# Shaping a nanobody against a hemerythrin-like protein

The target is a hemerythrin-like domain-containing protein from Ignavibacteriota, possibly one domain of a longer chain.

Target sequence: MSFINWNEKTTVAVEKIDSQHKTMVDIVNDLYESHSIYSKERIIEILHGLLEDLKFHFFTEEDYMKKYKFPGYISHKLEHDRFIRNFIDYIVKLESGDKEFDIDFLNSFRNWFINHLELNDKKCAIFIKEKEEECA

The site lies on helices and mixes charged and hydrophobic side chains. The binder is a 116-residue nanobody, numbered sequentially rather than by an antibody scheme.

Starting design: QVQLQESGGGLVQAGGSLRLSCAASGNKIILYDMGWYRQAPGKEREFVAGIEFPRTDYADSVKGRFTISRDNAKNTVYLQMNSLKPEDTAVYYCAARIYPDEPLYWGQGTQVTVSS

Folding the sequences together gives this model.
Amino acid sequence: MSFINWNEKTTVAVEKIDSQHKTMVDIVNDLYESHSIYSKERIIEILHGLLEDLKFHFFTEEDYMKKYKFPGYISHKLEHDRFIRNFIDYIVKLESGDKEFDIDFLNSFRNWFINHLELNDKKCAIFIKEKEEECA
Amino acid sequence: QVQLQESGGGLVQAGGSLRLSCAASGNKIILYDMGWYRQAPGKEREFVAGIEFPRTDYADSVKGRFTISRDNAKNTVYLQMNSLKPEDTAVYYCAARIYPDEPLYWGQGTQVTVSS
């Protein structure tokens, strides 16, 4: 059983968003399974890639929300910005030696990801699909 | 603390092209918002281009002529400057920060001179 299970319950049925989610899930699952054999430098490299994927993913969601005037846009963007800032803070501390990589970071990412998907991304995806049908 | 080193400036004829480079050391630029500013003699330093991945932004005076890009593997940010005009003559500075509420960190600058 994977650390984050990718299945029908984790999809929002917007292909671009689901593809981005799957990419990040695969990275996090690899870190969970293999971090003990990676060097610290390799772990930080992977986290840099994940940060970039996350920024691009949030940009994609925010762009959809702005395009279709999703009423929850502001609160959604604030959650994205907070998570990005916390993620960057973690990486900075790893690079400086103020923190060591620990599995609790991955647990926090998983909990945040599932919660954000269930409470925010699914609602946004339903709204997007409804607006696209109205314009078709 | 990030340290920034610009290069690629020089003398070029109007209509020509230059590519500026900003090599970063000390920290990885993937964590930073990066930008280019310029200062002509007797004028205030002005924004030219910025990258806040995946977004880019440009001053109106350079849109369509200049392109900012980055190479995370080389830890380097670029400014491709095409269709150069004498008014583009300035010292060009690379700038970086992690958080929007922090001051920018500056490079030393590189001179670009565009002759008629």
């Amino acid at each position: 059983m994977s650390f984050i299970n990718w299945n029908e319950k984790t999809t929002v049925a917007v292909e671009k968003i689901d593809s981005q989610h799957k990419t990040m899930v695969d990275i996090v699952n690899d870190l969970y399974e293999s971090h003990s054999i990676y060097s610290k430098e390799r772990i930080i490299e992977i986290l840099h890639g994940l940060l970039e994927d996350l920024k691009f993913h949030f940009f994609t969601e925010e762009d959809y929300m702005k395009k279709y005037k999703f009423p929850g846009y502001i609160s959604h963007k604030l959650e994205h910005d907070r998570f990005i800032r916390n993620f960057i803070d973690y990486i900075v501390k790893l690079e400086s030696g103020d923190k060591e990589f620990d599995i609790d970071f991955l647990n926090s990412f998983r909990n945040w990801f599932i919660n954000h998907l269930e409470l925010n991304d699914k609602k946004c995806a339903i709204f997007i699909k409804e607006k696209e049908e109205e314009c078709a | 603390q990030v340290q920034l080193q610009e290069s690629g400036g020089g003398l070029v004829q109007a209509g020509g092209s230059l590519r500026l480079s900003c090599a970063a050391s000390g920290n990885k630029i993937i964590l930073y918002d990066m930008g280019w500013y310029r200062q002509a003699p007797g004028k205030e330093r002005e924004f030219v281009a910025g990258i806040e991945f995946p977004r880019t932004d440009y001053a109106d005076s350079v849109k369509g002529r200049f392109t900012i890009s980055r190479d995370n593997a080389k830890n380097t940010v670029y400014l491709q400057m095409n269709s150069l005009k004498p008014e583009d003559t300035a010292v060009y500075y690379c700038a970086a920060r992690i958080y929007p509420d922090e001051p920018l960190y500056w490079g030393q600058g590189t001179q670009v001179t565009v002759s008629s």

All structures and binding effects here come from computation, not experiment. Each mutant carries substitutions in the nanobody and is compared with the working design, the best so far.

## F53Y

Problem: What does F53Y do in CDR2?

Solution: It is predicted to be neutral and is not kept. Both rings lie against target E52, K55 and F56, and the added hydroxyl finds no new partner.

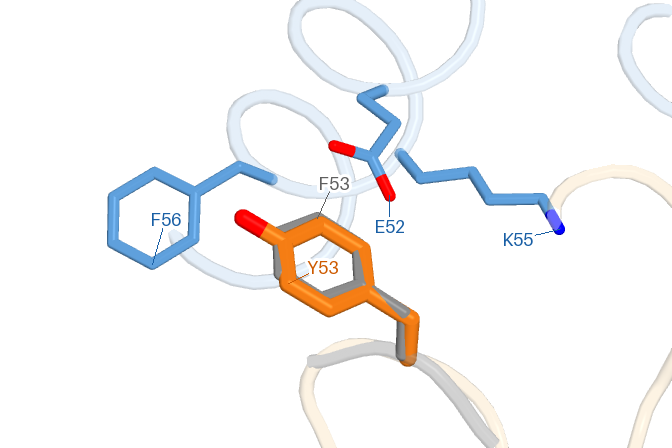
F53Y beside target E52, K55 and F56, with the old side chain gray, the new one orange and target residues blue. Only one of the repeated predictions is pictured each time, with dashes for its possible hydrogen bonds; some don't hold up in repeat predictions, and the text doesn't count them.

## Y99F

Problem: How does Y99F fare in CDR3?

Solution: Predicted binding is about the same, so Y99 stays. The ring still rests on target R85, trading a hydrogen bond to D89 for packing on I88. The two may roughly cancel.

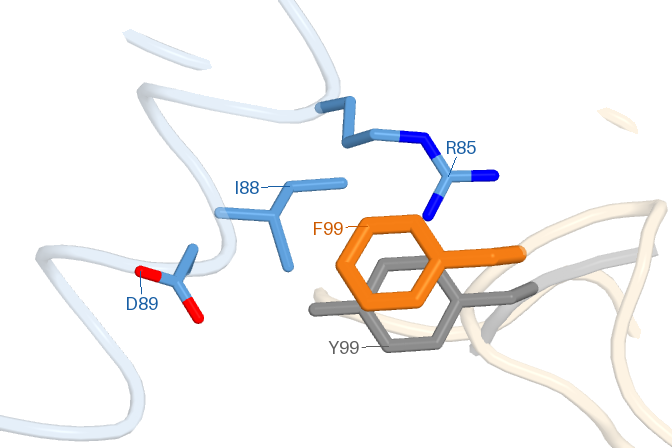
Y99F with target R85, I88 and D89.

## K28W and F53Y

Problem: What happens when K28W in CDR1 joins F53Y?

Solution: The pair is predicted to be deleterious. The pose shifts: position 28 leaves target H48 for E95 and S96, and Y53 retains only E52. Since F53Y alone is neutral, the bulky tryptophan is the likelier cause.

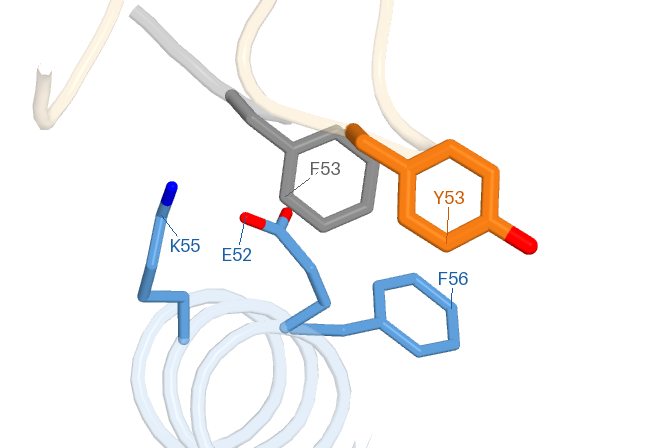
F53Y with target E52, K55 and F56.

## F53V

Problem: What is the effect of a smaller side chain, F53V?

Solution: The mutant is predicted to bind worse. Valine touches target K55 and F56 but loses E52, probably because it is too short to span all three.

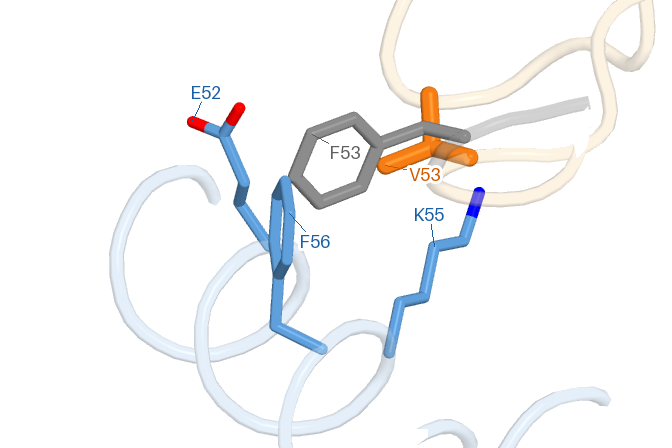
F53V with target E52, K55 and F56.

## F53L

Problem: What about F53L?

Solution: This too is predicted to be deleterious. Leucine reaches target E52 and F56 but gives up K55. A broad aromatic ring seems to cover this patch better than either aliphatic side chain.

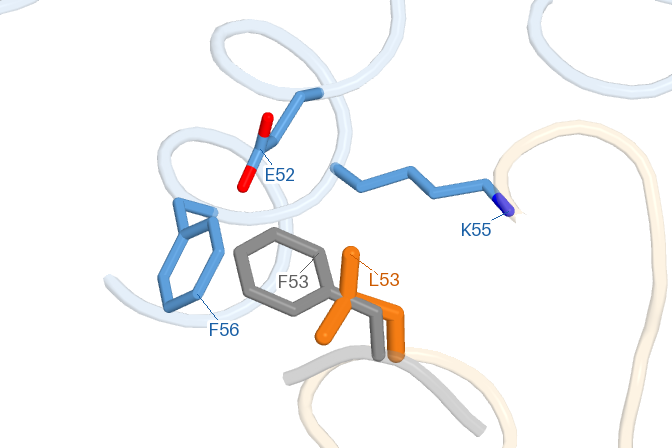
F53L with target E52, K55 and F56.

## P54H

Problem: How does CDR2 respond to P54H?

Solution: Predicted binding is far worse. Proline sits against target F56 and F59, whereas histidine, in a shifted pose, meets E52 through packing and a backbone hydrogen bond. Several CDR1 contacts also disappear. Proline may both shape the loop and supply a nonpolar surface for the two rings.

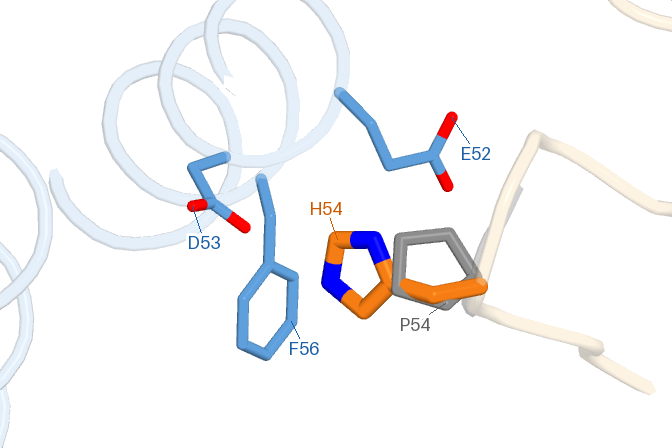
P54H with target E52, D53 and F56, the old binder laid onto the new pose.

## I30V and R55G

Problem: What comes of I30V in CDR1 with R55G in CDR2?

Solution: The combination is predicted to be strongly deleterious, and no reliable pose emerges. In the working design, I30 leans on target H48 and E52, while R55 covers target F59 and forms a salt bridge with E62. Both side chains shrink, but their effects cannot be separated.

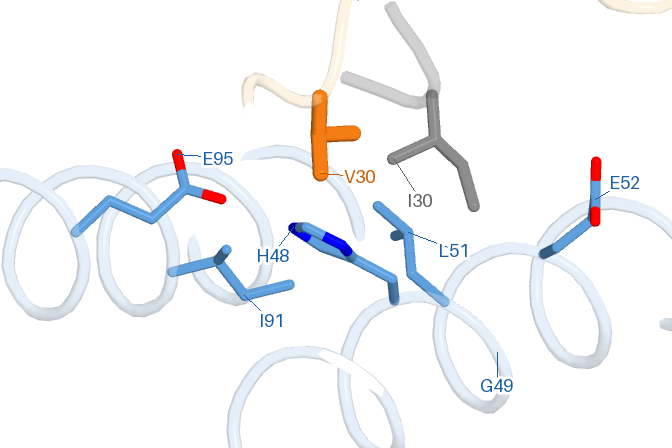
I30V near target H48, L51, E52 and I91, the mutant laid onto the earlier design's pose.

## I30R and Y99F

Problem: How do I30R and Y99F behave together?

Solution: They are predicted to bind worse. Binder R30 adds salt bridges to target E45 and E52, but framework R70 and N72 lose their salt bridge and hydrogen bond to E52, and K28 leaves target H48. F99 repeats its earlier, neutral trade, so the arginine probably costs more by displacing existing partners than it gains.

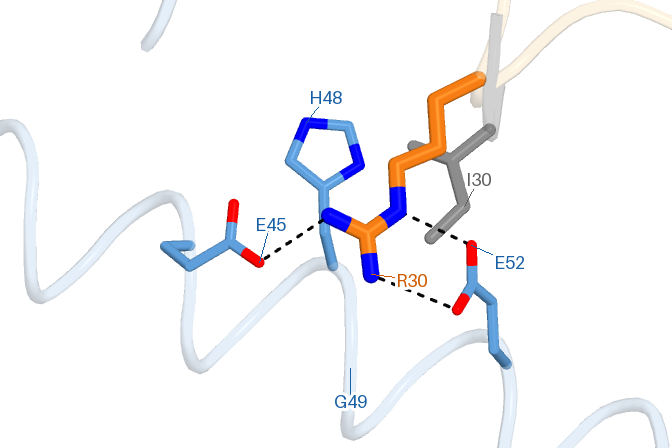
I30R with target E45, H48, G49 and E52.

## I98L

Problem: Does swapping isomers in CDR3, I98L, matter?

Solution: The substitution is predicted to be beneficial, and this mutant becomes the working design. Isoleucine only grazes target I88 and V92, while leucine packs against both. Branching farther from the backbone likely places its methyl groups closer to this hydrophobic patch.

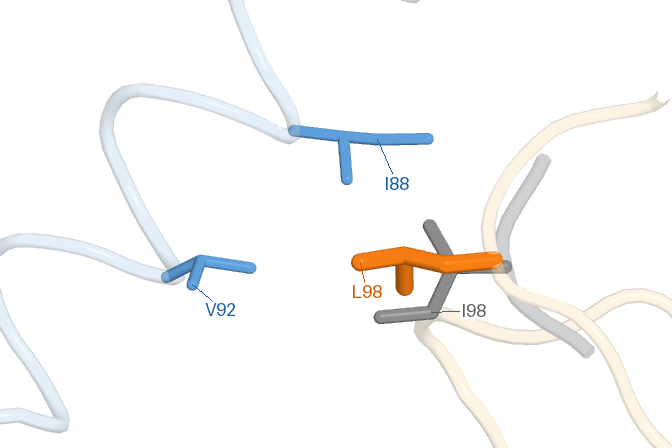
I98L with target I88 and V92.

## I30F and L31V

Problem: What do I30F and L31V do to CDR1?

Solution: The mutant is predicted to bind much worse. In a shifted pose, F30 meets target H48, L51 and I88, while position 31 loses target I91 and finds no lasting replacement. Binder F53 also comes off target K55 and F56. Either substitution could be responsible.

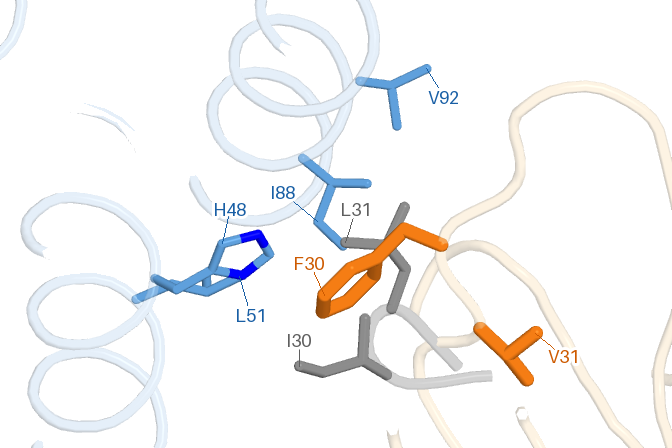
I30F and L31V with target H48, L51, I88 and V92, the old binder laid onto the new pose.

## L31H and L98G

Problem: What follows from L31H with L98G?

Solution: The predicted effect is severely deleterious, with no dependable pose. The replaced leucines pack on target I91 (L31) and on I88 and V92 (L98). A polar ring and a missing side chain plausibly suit that greasy surface poorly, though neither is tested alone.

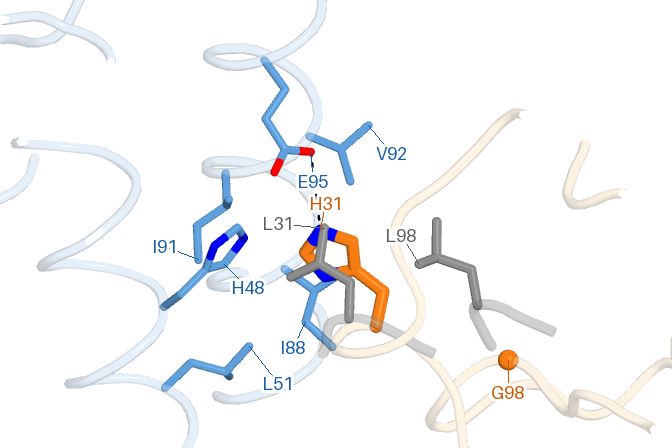
L31H and L98G near target I88, I91 and V92.

## K28R and F53Y

Problem: How does K28R pair with F53Y?

Solution: The pair is predicted to bind better, and both substitutions enter the working design. R28 rests on target H48 as lysine does, and Y53 keeps target E52, K55 and F56, so the contacts do not explain the gain. The earlier neutral F53Y hints at the arginine, but K28R is never tried alone.

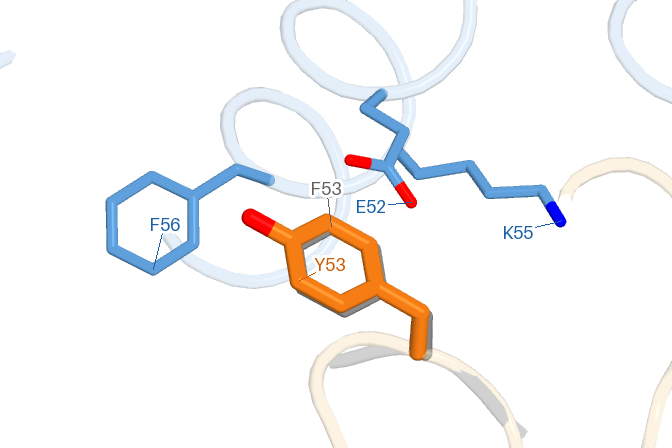
F53Y with target E52, K55 and F56.

## Y53G and R55K

Problem: What is the result of Y53G with R55K?

Solution: A large loss in binding is predicted. Glycine barely reaches target E52 and K55 and loses F56. The binder's new lysine stays on target F59 but switches its salt bridge from E62 to D63, and binder P54 loses F59. Ring removal fits the losses with valine and leucine, although R55K may contribute.

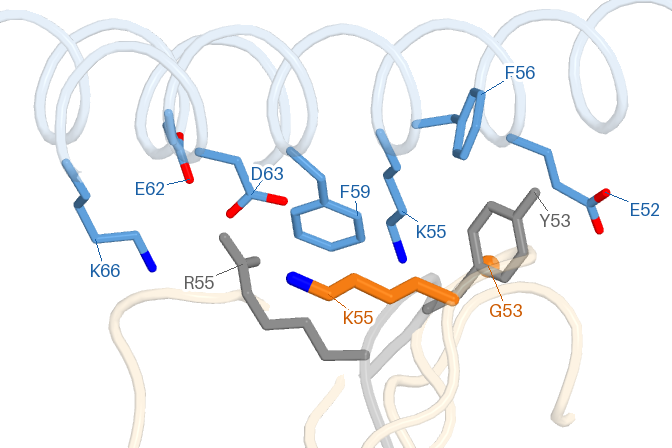
Y53G and R55K near target E52, K55, F56, F59, E62 and D63.

## I30K and L98W

Problem: How does the design take I30K and L98W?

Solution: Binding is predicted to be far worse, and the complex cannot be placed confidently. Lysine brings a charge where I30 packs on target H48 and E52, and tryptophan may be too large for leucine's spot on target I88 and V92. Their shares are unknown.

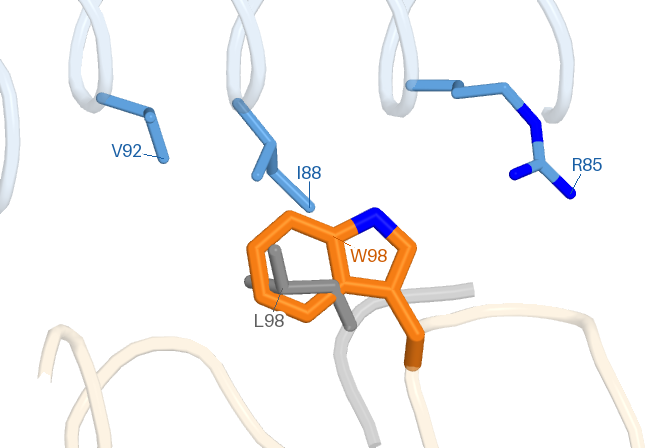
L98W with target R85, I88 and V92.

## Y99F in the current working design

Problem: What does Y99F do in this background?

Solution: Again it is predicted to be neutral, and Y99 stays. Here tyrosine already packs on target R85 and I88 without the D89 hydrogen bond, and phenylalanine does the same. A few added CDR1 contacts bring no clear benefit.

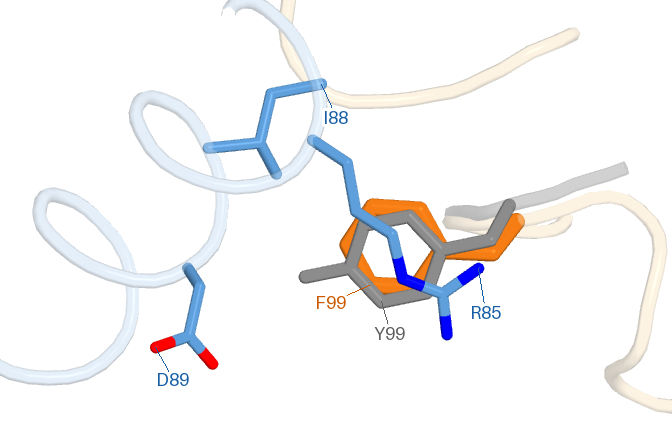
Y99F with target R85, I88 and D89.

## L31I and Y99F

Problem: What if L31I accompanies Y99F?

Solution: This mutant is predicted to be strongly deleterious and yields no trustworthy pose. Because Y99F alone is neutral, suspicion falls on L31I. Leucine packs on target I91, and branching next to the backbone may spoil that fit, as it may with valine.

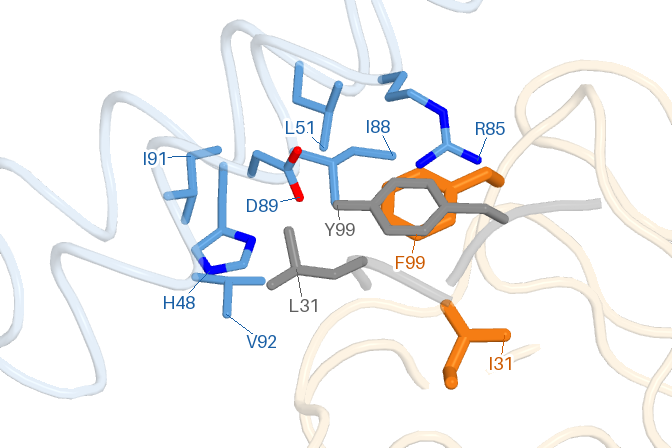
L31I and Y99F near target R85, I88 and I91.

## N27S and I30T

Problem: What do N27S and I30T change in CDR1?

Solution: Together they are predicted to be beneficial, and both are kept. T30 stays against target E52, turns packing on H48 into a hydrogen bond, and adds a backbone hydrogen bond to K55. S27 brushes target E95, where asparagine has no steady contact, and L31 gains target H48. A small polar residue plausibly suits position 30, but neither substitution is isolated.

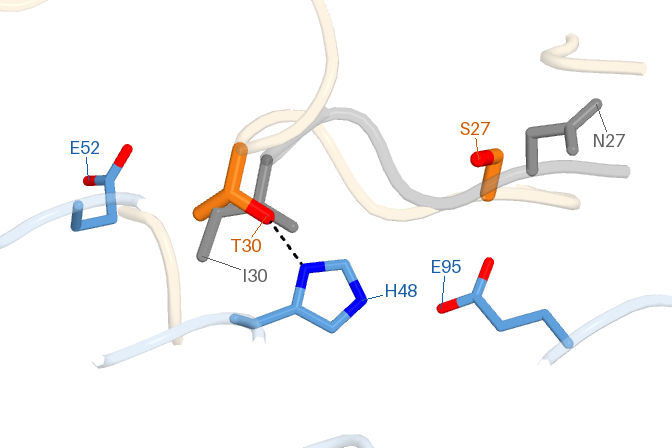
N27S and I30T with target H48, E52 and E95.

## What this target wants

The best design carries N27S, K28R, I30T, F53Y and I98L. It is predicted to bind far better than the start, with a confidently modelled interface.

Final design: QVQLQESGGGLVQAGGSLRLSCAASGSRITLYDMGWYRQAPGKEREFVAGIEYPRTDYADSVKGRFTISRDNAKNTVYLQMNSLKPEDTAVYYCAARLYPDEPLYWGQGTQVTVSS

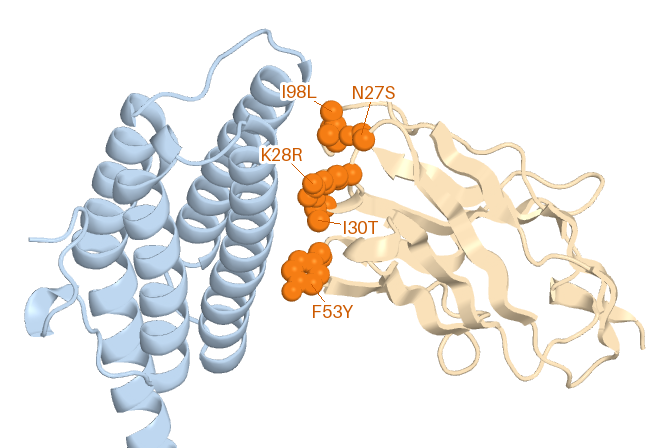
The final complex, with the target pale blue, the binder pale orange and side chains that differ from the start as orange spheres.

In CDR2, the predictions favor an aromatic ring at 53 across target E52, K55 and F56, and proline at 54 against target F56 and F59. Binder R55 pairs with target E62, despite the like charges of K66 and K77 nearby.

The hydrophobic patch of target I88, I91 and V92 appears to prefer leucine at binder positions 31 and 98. Either tyrosine or phenylalanine serves at 99, which joins binder D101 in engaging target R85. Around target H48, the best-scoring arrangement has binder R28 and T30, accompanied by S27, and leaves framework R70 and N72 bonded to target E52.

The predictions disfavor smaller, nonaromatic side chains at 53, histidine at 54 and probably isoleucine at 31. On the weaker evidence of paired substitutions, they also argue against tryptophan at 28, large or positively charged residues at 30, and glycine or tryptophan at 98.